The target was a bacterial Rieske domain-containing protein.

Target sequence: MVTEMVEEYTKICAEADISEGEVRTFDINGRPIAVAKYEGNIYAVDDICTHDGGDLGEGDVIKGQIQCPRHGARFDLKTGEVTRMPAVFAIETHEVKIVAGEVYVAVPA

Starting antibody Fv, with heavy and light chains each numbered sequentially: VH: QVQLVQSGAEVKKPGSSVKVSCKASGYTFTDRAWEWVRQAPGQGLEWMGIIATNLGYTDYNQRFKGRVTITADESTSTAYMELSSLRSEDTAVYYCARPRPPASVGMALWGQGTLVTVSS VL: DIVMTQTPLSLSVTPGQPASISCRSSQSLVLLGGINSLHWYLQKPGQSPQLLIYEASNRFSGVPDRFSGSGSGTDFTLKISRVEAEDVGVYYCMQRLEVTATFGQGTKLEIK

Computed backbone of the complex, before any changes:
């Protein structure tokens, strides 16, 4: 109970480098992470669609969701929950913080 | 912490039905999938099916040929598996399982199992 | 149907020695991005299965680092670098190329 995994944040880019509605992919601690801006907020989720392994960073932001470009599966950017088939399983979300205009993402090493 | 607690053991006659429950307690991530796996005595694991409650989606192992029905009640955090037209070969321990990120497609959470015995 | 074949079906290991379990699938389990949808479980005597390795090589939380997974496509291996008494049980591989899943027949590990 007292021994929790200590998540370390990785600086990835300036907040201004990500445009509204844009998705960018980063390799953080060996994991591909999709980072998106929606309504001024930055979200980080796993880049791998649970349907077929496709890259979510190649997809679009739609109403707070990230849509896989291959078959249109959608995931909620805040929660990682599936919002549109054909995916069935959720993706992991990662904590984001902005410090002095720089984006940091927490991904376990 | 999350636990999956299943209903108790049952003894059934051939031709009847059984409904096993699985209740989640504690905090869960946003996964909405519930799965069922069975294990006949001395045998391996056999996947039975899945429900994803947020999508209204179910899928079943074709070996059961429509005898299995999986449902869930989100208000009570409980899933159910019903197996109909029971046969002696359906005697098994029945497990519920759930995915959990980062093992999104793996079954990371398992119930304690429910022994269902089908005997004449 | 994807057929999962484990070898050996049973093995007996002296404590402290390595163990290796093979899992072979009838179809490639590679998803886009190089992801292999192959997972390993341990069922200790009298217990429910527990996840050890997901996506071929990722150790699940709390799993000792003496367990490792490798392989790609159709051939996968679970290794235990130094077997301990608590490792006794039946090991299963599982594929999930799509929503449905198939388990291997299991490998029983015993201490010699």
């Amino acid at each position: 109970m007292v021994t929790e995994m200590v998540e370390e944040y990785t600086k990835i880019c300036a907040e201004a480098d990500i445009s509204e509605g844009e998705v960018r992919t980063f390799d953080i601690n060996g994991r591909p992470i999709a980072v998106a801006k929606y309504e001024g907020n930055i979200y980080a989720v796993d880049d791998i669609c649970t349907h077929d392994g496709g890259d979510l960073g190649e997809g679009d932001v739609i109403k707070g969701q990230i849509q896989c470009p291959r078959h249109g599966a959608r995931f909620d950017l805040k929660t990682g929950e599936v919002t549109r088939m054909p995916a069935v399983f959720a993706i992991e979300t990662h904590e984001v913080k902005i410090v002095a205009g720089e984006v940091y993402v927490a991904v376990p090493a | 912490q999350v636990q999956l607690v299943q209903s108790g053991a049952e003894v059934k006659k051939p031709g009847s039905s059984v409904k096993v429950s699985c209740k989640a307690s504690g905090y869960t991530f946003t996964d909405r999938a519930w799965e069922w796996v069975r294990q006949a005595p001395g045998q391996g694991l056999e996947w039975m099916g899945i429900i994803a409650t947020n999508l209204g989606y179910t899928d079943y192992n074709q070996r059961f040929k429509g005898r299995v029905t999986i449902t869930a009640d989100e208000s009570t955090s409980t899933a159910y598996m019903e197996l109909s037209s029971l046969r002696s070969e359906d005697t098994a321990v029945y497990y519920c399982a759930r995915p959990r990120p980062p093992a999104s497609v793996g079954m990371a959470l398992w119930g304690q199992g429910t022994l269902v015995t089908v005997s004449s | 149907d994807i057929v999962m074949t484990q070898t050996p079906l049973s093995l007996s290991v002296t404590p402290g020695q390595p163990a290796s379990i093979s899992c072979r699938s009838s179809q490639s389990l590679v998803l886009l991005g190089g992801i292999n949808s192959l997972h390993w479980y341990l069922q200790k005597p009298g217990q429910s299965p527990q996840l050890l390795i997901y996506e071929a090589s990722n150790r699940f939380s709390g799993v000792p680092d003496r367990f490792s997974g490798s392989g790609s496509g159709t051939d996968f291996t679970l290794k235990i670098s130094r077997v301990e008494a608590e490792d006794v049980g039946v090991y299963y591989c599982m594929q999930r190329l799509e929503v449905t899943a198939t388990f291997g027949q299991g490998t029983k590990l015993e201490i010699k």

All structures and binding effects described here were computed, and none was measured.

## Heavy Asn54Arg

Heavy Asn54Arg was a poorer predicted binder than the starting design, which remained the baseline. From CDR-H2, the asparagine had hydrogen-bonded to target Glu81 and the backbone of target Val82. An arginine near a glutamate might seem attractive, but this mutant could not be placed reliably. The short amide probably suited a spacing that the much longer arginine could not match.

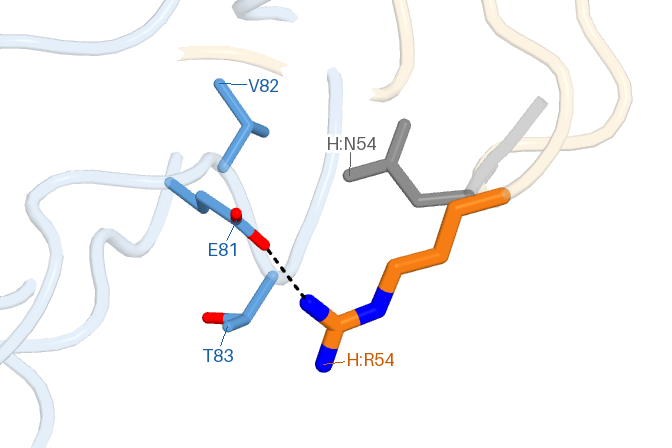
Heavy Asn54Arg is shown near target Glu81, Val82 and Thr83, with the old side chain in gray, the new one in orange and target residues in blue. In every panel, a dashed line is a polar contact in that particular model; the discussion ignores those that don't recur across predictions.

## Heavy Ala52Tyr

Predicted affinity decreased sharply with heavy Ala52Tyr. This CDR-H2 alanine had only grazed target Val88, and the tyrosine mutant yielded no trustworthy binding geometry. A residue with little contact does not necessarily have space around it, and here there may have been no room for a ring.

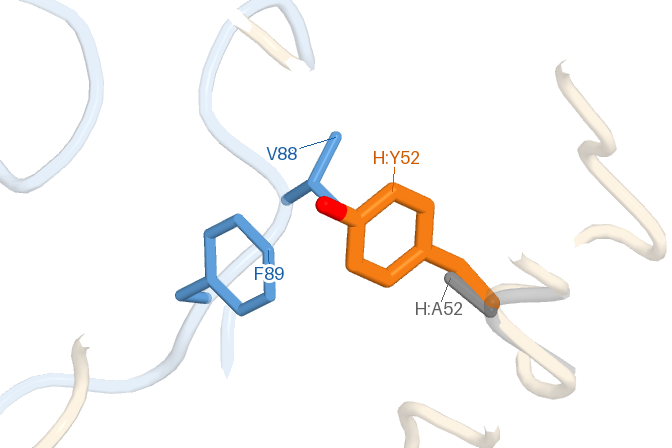
Heavy Ala52Tyr is overlaid on the baseline's pose beside target Val88 and Phe89.

## Light Arg96Phe

Light Arg96Phe underperformed in silico by a wide margin. The CDR-L3 arginine had rested against target Phe89, as had heavy Ala33, Ile50, Pro99 and Val105. Pairing two aromatic rings is chemically plausible, but no dependable model of the mutant complex emerged. A rigid ring may have fitted this crowded spot less well than the flexible arginine.

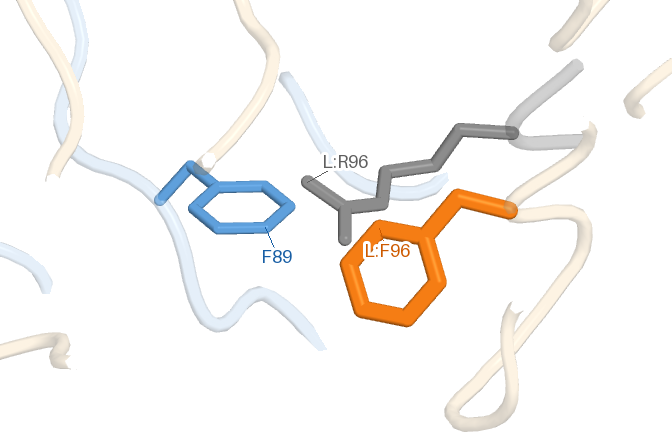
Light Arg96Phe is shown with target Phe89.

## Light Leu31Phe

With light Leu31Phe, predicted affinity was essentially unchanged, so the leucine stayed. In CDR-L1, it had packed against target Asp52. The phenylalanine reached both Asp52 and Gly53 of the target, while neighbouring light Leu32 lost its contact with target Gly54. The larger side chain seemed to redistribute packing along this loop without a net benefit.

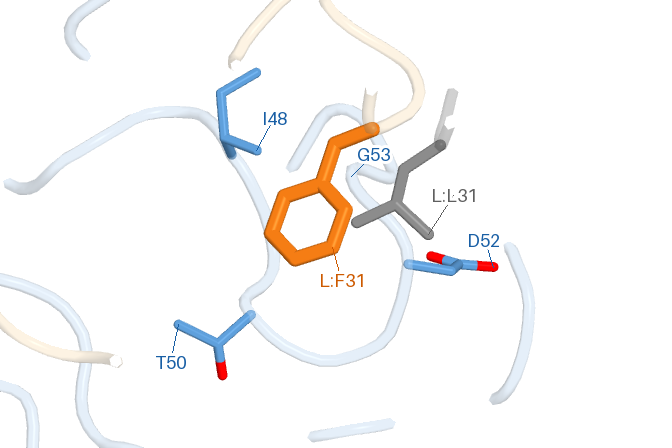
Light Leu31Phe appears beside target Ile48, Thr50, Asp52 and Gly53.

## Light Leu32Lys

Light Leu32Lys was a better predicted binder and became the baseline. The CDR-L1 leucine had lain against target Asp52, Gly53, Gly54 and Arg70, with a main-chain hydrogen bond to the Asp52 backbone. Lysine kept that bond and the packing with Gly53 and Arg70, although it brought a positive charge close to that arginine.

These contacts alone did not explain the gain. One possibility is that the acidic character of this target loop, which carries Asp52 and Asp55, outweighed the repulsion.

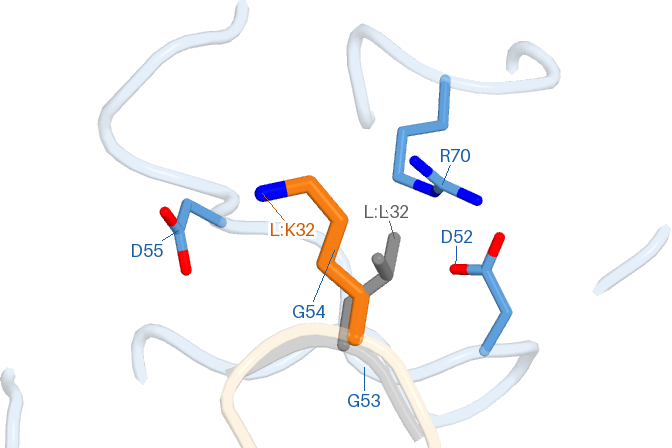
Light Leu32Lys is drawn with target Asp52, Gly53, Gly54, Asp55 and Arg70.

## Light Arg96Ile

By the score, light Arg96Ile was far inferior to the new baseline. The mutant's placement was too uncertain to say what replaced the arginine's contact with target Phe89. Isoleucine is short and branches near the backbone, so it may have lacked the necessary reach. As with phenylalanine, hydrophobicity alone was apparently insufficient.

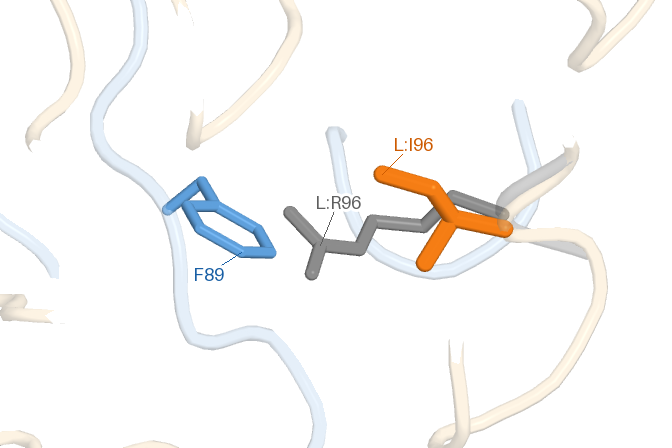
Light Arg96Ile is superimposed on the baseline's pose next to target Phe89.

## Light Arg96Lys

Predicted affinity decreased with light Arg96Lys, and arginine was retained. Lysine preserved both the positive charge and the contact with target Phe89, which may be why it cost less than the hydrophobic replacements. Together, the three mutations suggested a need for arginine's flat guanidinium group, which can stack on an aromatic ring from the end of a long, flexible chain.

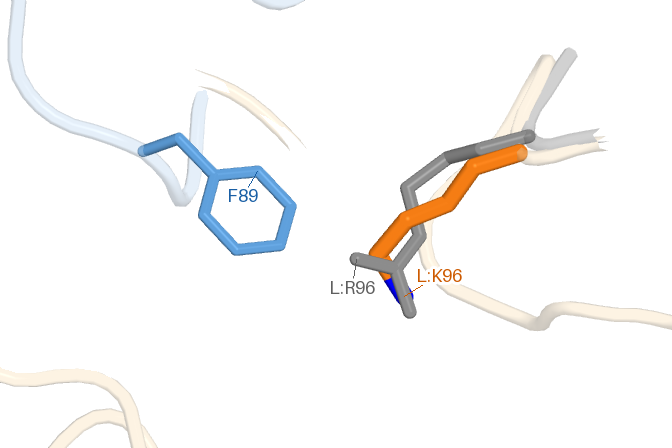
Light Arg96Lys is shown alongside target Phe89.

## Light Ser37Arg

Light Ser37Arg outperformed the baseline in silico and was carried forward with light Lys32. The CDR-L1 serine had made no consistent contact with the target. Arginine hydrogen-bonded to the backbone of target Thr50, and light Leu31 picked up a contact with target Gly53. The likely advantage was reach: a long hydrogen-bond donor could span a gap that serine could not, and a backbone carbonyl can serve as its partner without any acidic side chain.

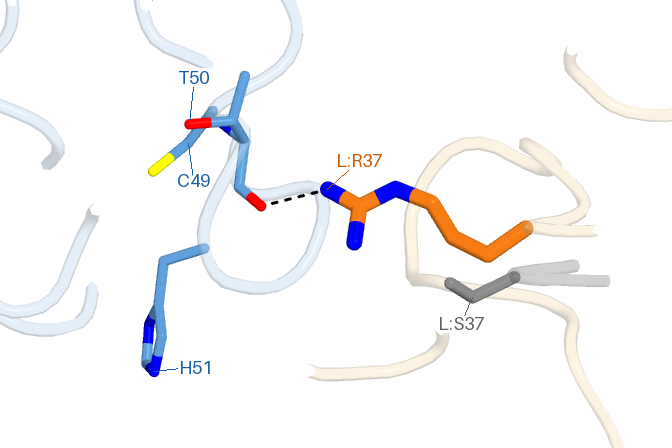
Light Ser37Arg appears with target Cys49, Thr50 and His51.

## Heavy Leu55Phe

The heavy Leu55Phe mutant was a poorer predicted binder. In CDR-H2, leucine had sat against target Val82 and Met85. Phenylalanine kept both and added target Thr83 and Arg84, while heavy Asp31 gained a contact with target Phe89. However, heavy Thr30 lost its packing with target Thr79, and heavy Asn54 its hydrogen bond to target Glu81. The ring may have shifted its neighbours at a cost that the broader packing did not repay.

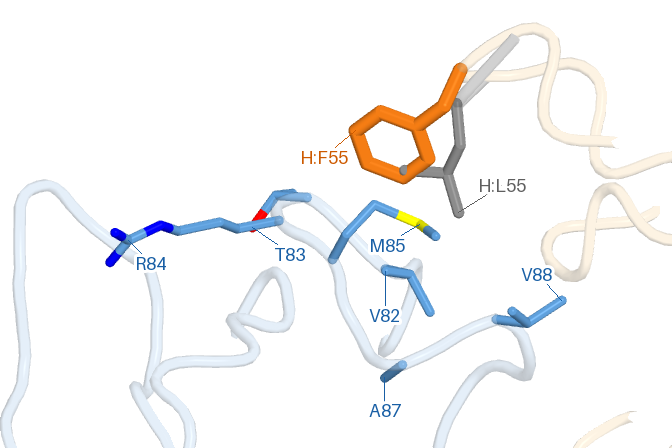
Heavy Leu55Phe is drawn with target Val82, Thr83, Arg84, Met85, Ala87 and Val88.

## Light Leu31Tyr

Light Leu31Tyr proved inferior by the score. Tyrosine touched target Asp52 and Gly53, just as leucine did in this baseline. Elsewhere, heavy Pro101, heavy Pro102 and light Val99 gained contacts with target Ile91, Glu92 and Phe89, respectively, while heavy Ala33 lost touch with Phe89.

These shifts offered no clear explanation. Since phenylalanine had been tolerated, the hydroxyl may have been poorly accommodated, though the two rings were tried on different baselines.

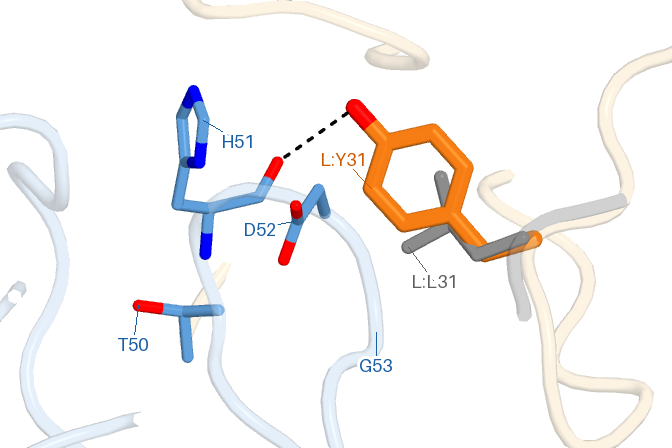
Light Leu31Tyr is shown near target Thr50, His51, Asp52 and Gly53.

## Heavy Ser104Trp

Heavy Ser104Trp performed about level with the baseline in silico and was not kept. The CDR-H3 serine had hydrogen-bonded to the backbone of target Ala90. Tryptophan instead spread over target Ala90, Ile91 and Glu92, and hydrogen-bonded to that glutamate. Its gains may have been offset by its bulk and by the loss of both the serine's bond and the contact between heavy Ala33 and target Phe89.

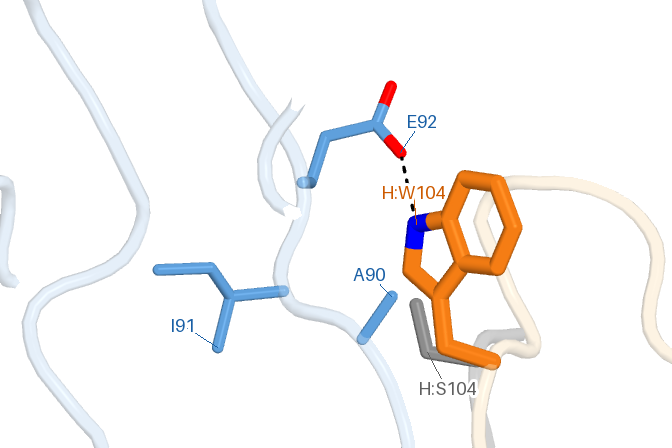
Heavy Ser104Trp appears beside target Ala90, Ile91 and Glu92.

## Heavy Ser104Ile

Predicted affinity increased with heavy Ser104Ile, which joined the baseline. Isoleucine also traded the serine's hydrogen bond for packing along target Ala90, Ile91 and Glu92. Heavy Phe29 now met target Ala90 and Ile91, although heavy Asn54 lost its bond to target Glu81. Unlike tryptophan, isoleucine left heavy Ala33 against target Phe89. A compact hydrophobic side chain seemed to fill this space while letting CDR-H1 pack alongside it.

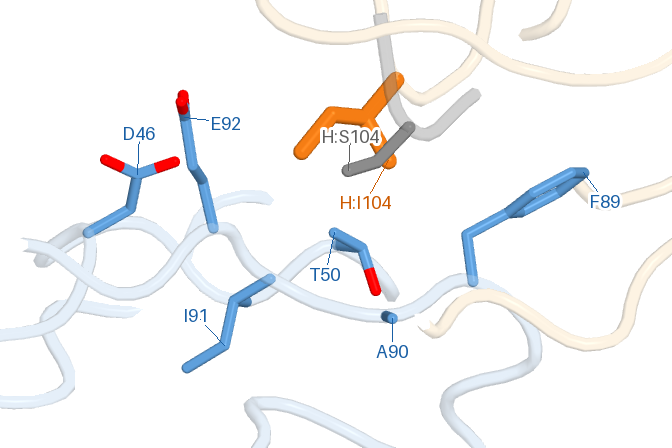
Heavy Ser104Ile is drawn with target Asp46, Thr50, Phe89, Ala90, Ile91 and Glu92.

## Heavy Asn54Tyr

In silico, heavy Asn54Tyr underperformed the baseline. The asparagine had still held its hydrogen bond to the backbone of target Val82. Tyrosine gave that up, lay against target Glu81 and Val82, and bonded to the backbone of target Val88 instead. With arginine also unfavorable, the position appeared to prefer a small polar group close to the target's main chain.

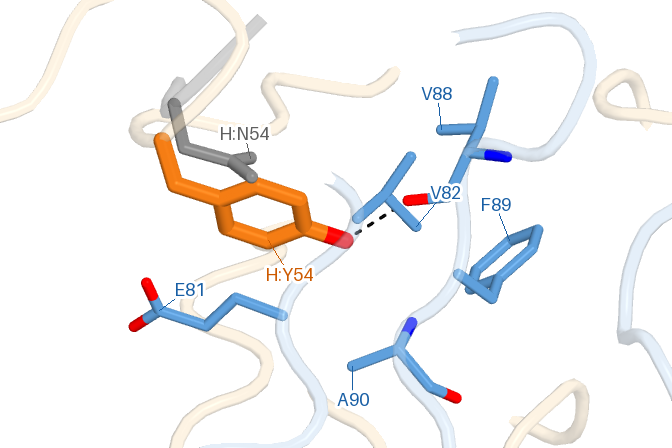
Heavy Asn54Tyr is shown with target Glu81, Val82, Val88, Phe89 and Ala90.

## Heavy Ile104Gln

Heavy Ile104Gln was a comparable predicted binder, so isoleucine stayed. Glutamine restored the hydrogen bond to the backbone of target Ala90 and still packed against target Ala90 and Ile91, though no longer Glu92. Heavy Phe29 lost its contacts with target Ala90 and Ile91. The regained bond plausibly compensated for the reduced packing.

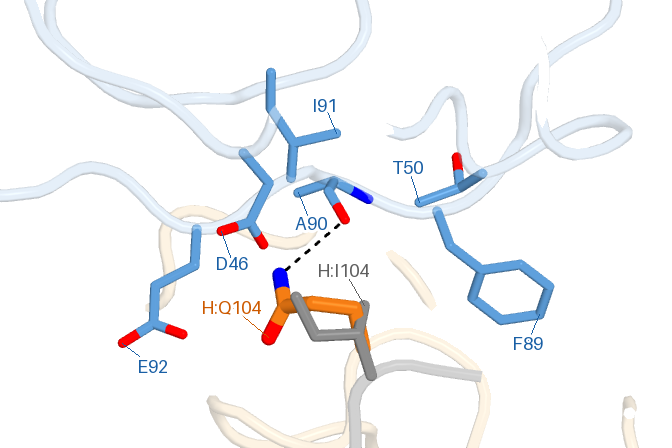
Heavy Ile104Gln appears with target Asp46, Thr50, Phe89, Ala90, Ile91 and Glu92.

## The final design and the target's preferences

The best design combined light Leu32Lys/Ser37Arg with heavy Ser104Ile and was a far better predicted binder than the start.

Final sequence: VH: QVQLVQSGAEVKKPGSSVKVSCKASGYTFTDRAWEWVRQAPGQGLEWMGIIATNLGYTDYNQRFKGRVTITADESTSTAYMELSSLRSEDTAVYYCARPRPPAIVGMALWGQGTLVTVSS VL: DIVMTQTPLSLSVTPGQPASISCRSSQSLVLKGGINRLHWYLQKPGQSPQLLIYEASNRFSGVPDRFSGSGSGTDFTLKISRVEAEDVGVYYCMQRLEVTATFGQGTKLEIK

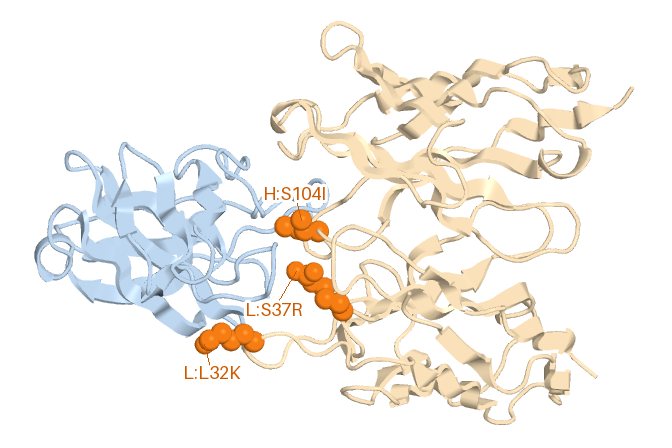
The whole final complex is shown with the target in pale blue, the binder in pale orange and side chains that differ from the start as orange spheres.

In this confidently modelled interface, target Phe89 was surrounded by heavy Ala33, Ile50, Pro99 and Val105 and light Arg96. Heavy Leu55 and Tyr57 and light Val99 together covered target Val82, Met85 and Val88. Salt bridges joined heavy Arg32 to target Glu81 and light Lys32 to target Asp55, the latter supporting an electrostatic reading of that mutation.

The predictions favored preserving this cluster around target Phe89, especially arginine at light 96. They also favored lysine at light 32 beside the acidic loop, a long donor at light 37 to reach the target Thr50 backbone, and a medium-sized side chain at heavy 104, either isoleucine or glutamine. Heavy 52, 54 and 55 did best with a small alanine, a short amide and an aliphatic leucine, respectively. The changes to avoid were added bulk in CDR-H2 and replacement of light Arg96, and no new aromatic ring increased predicted affinity at any position tried.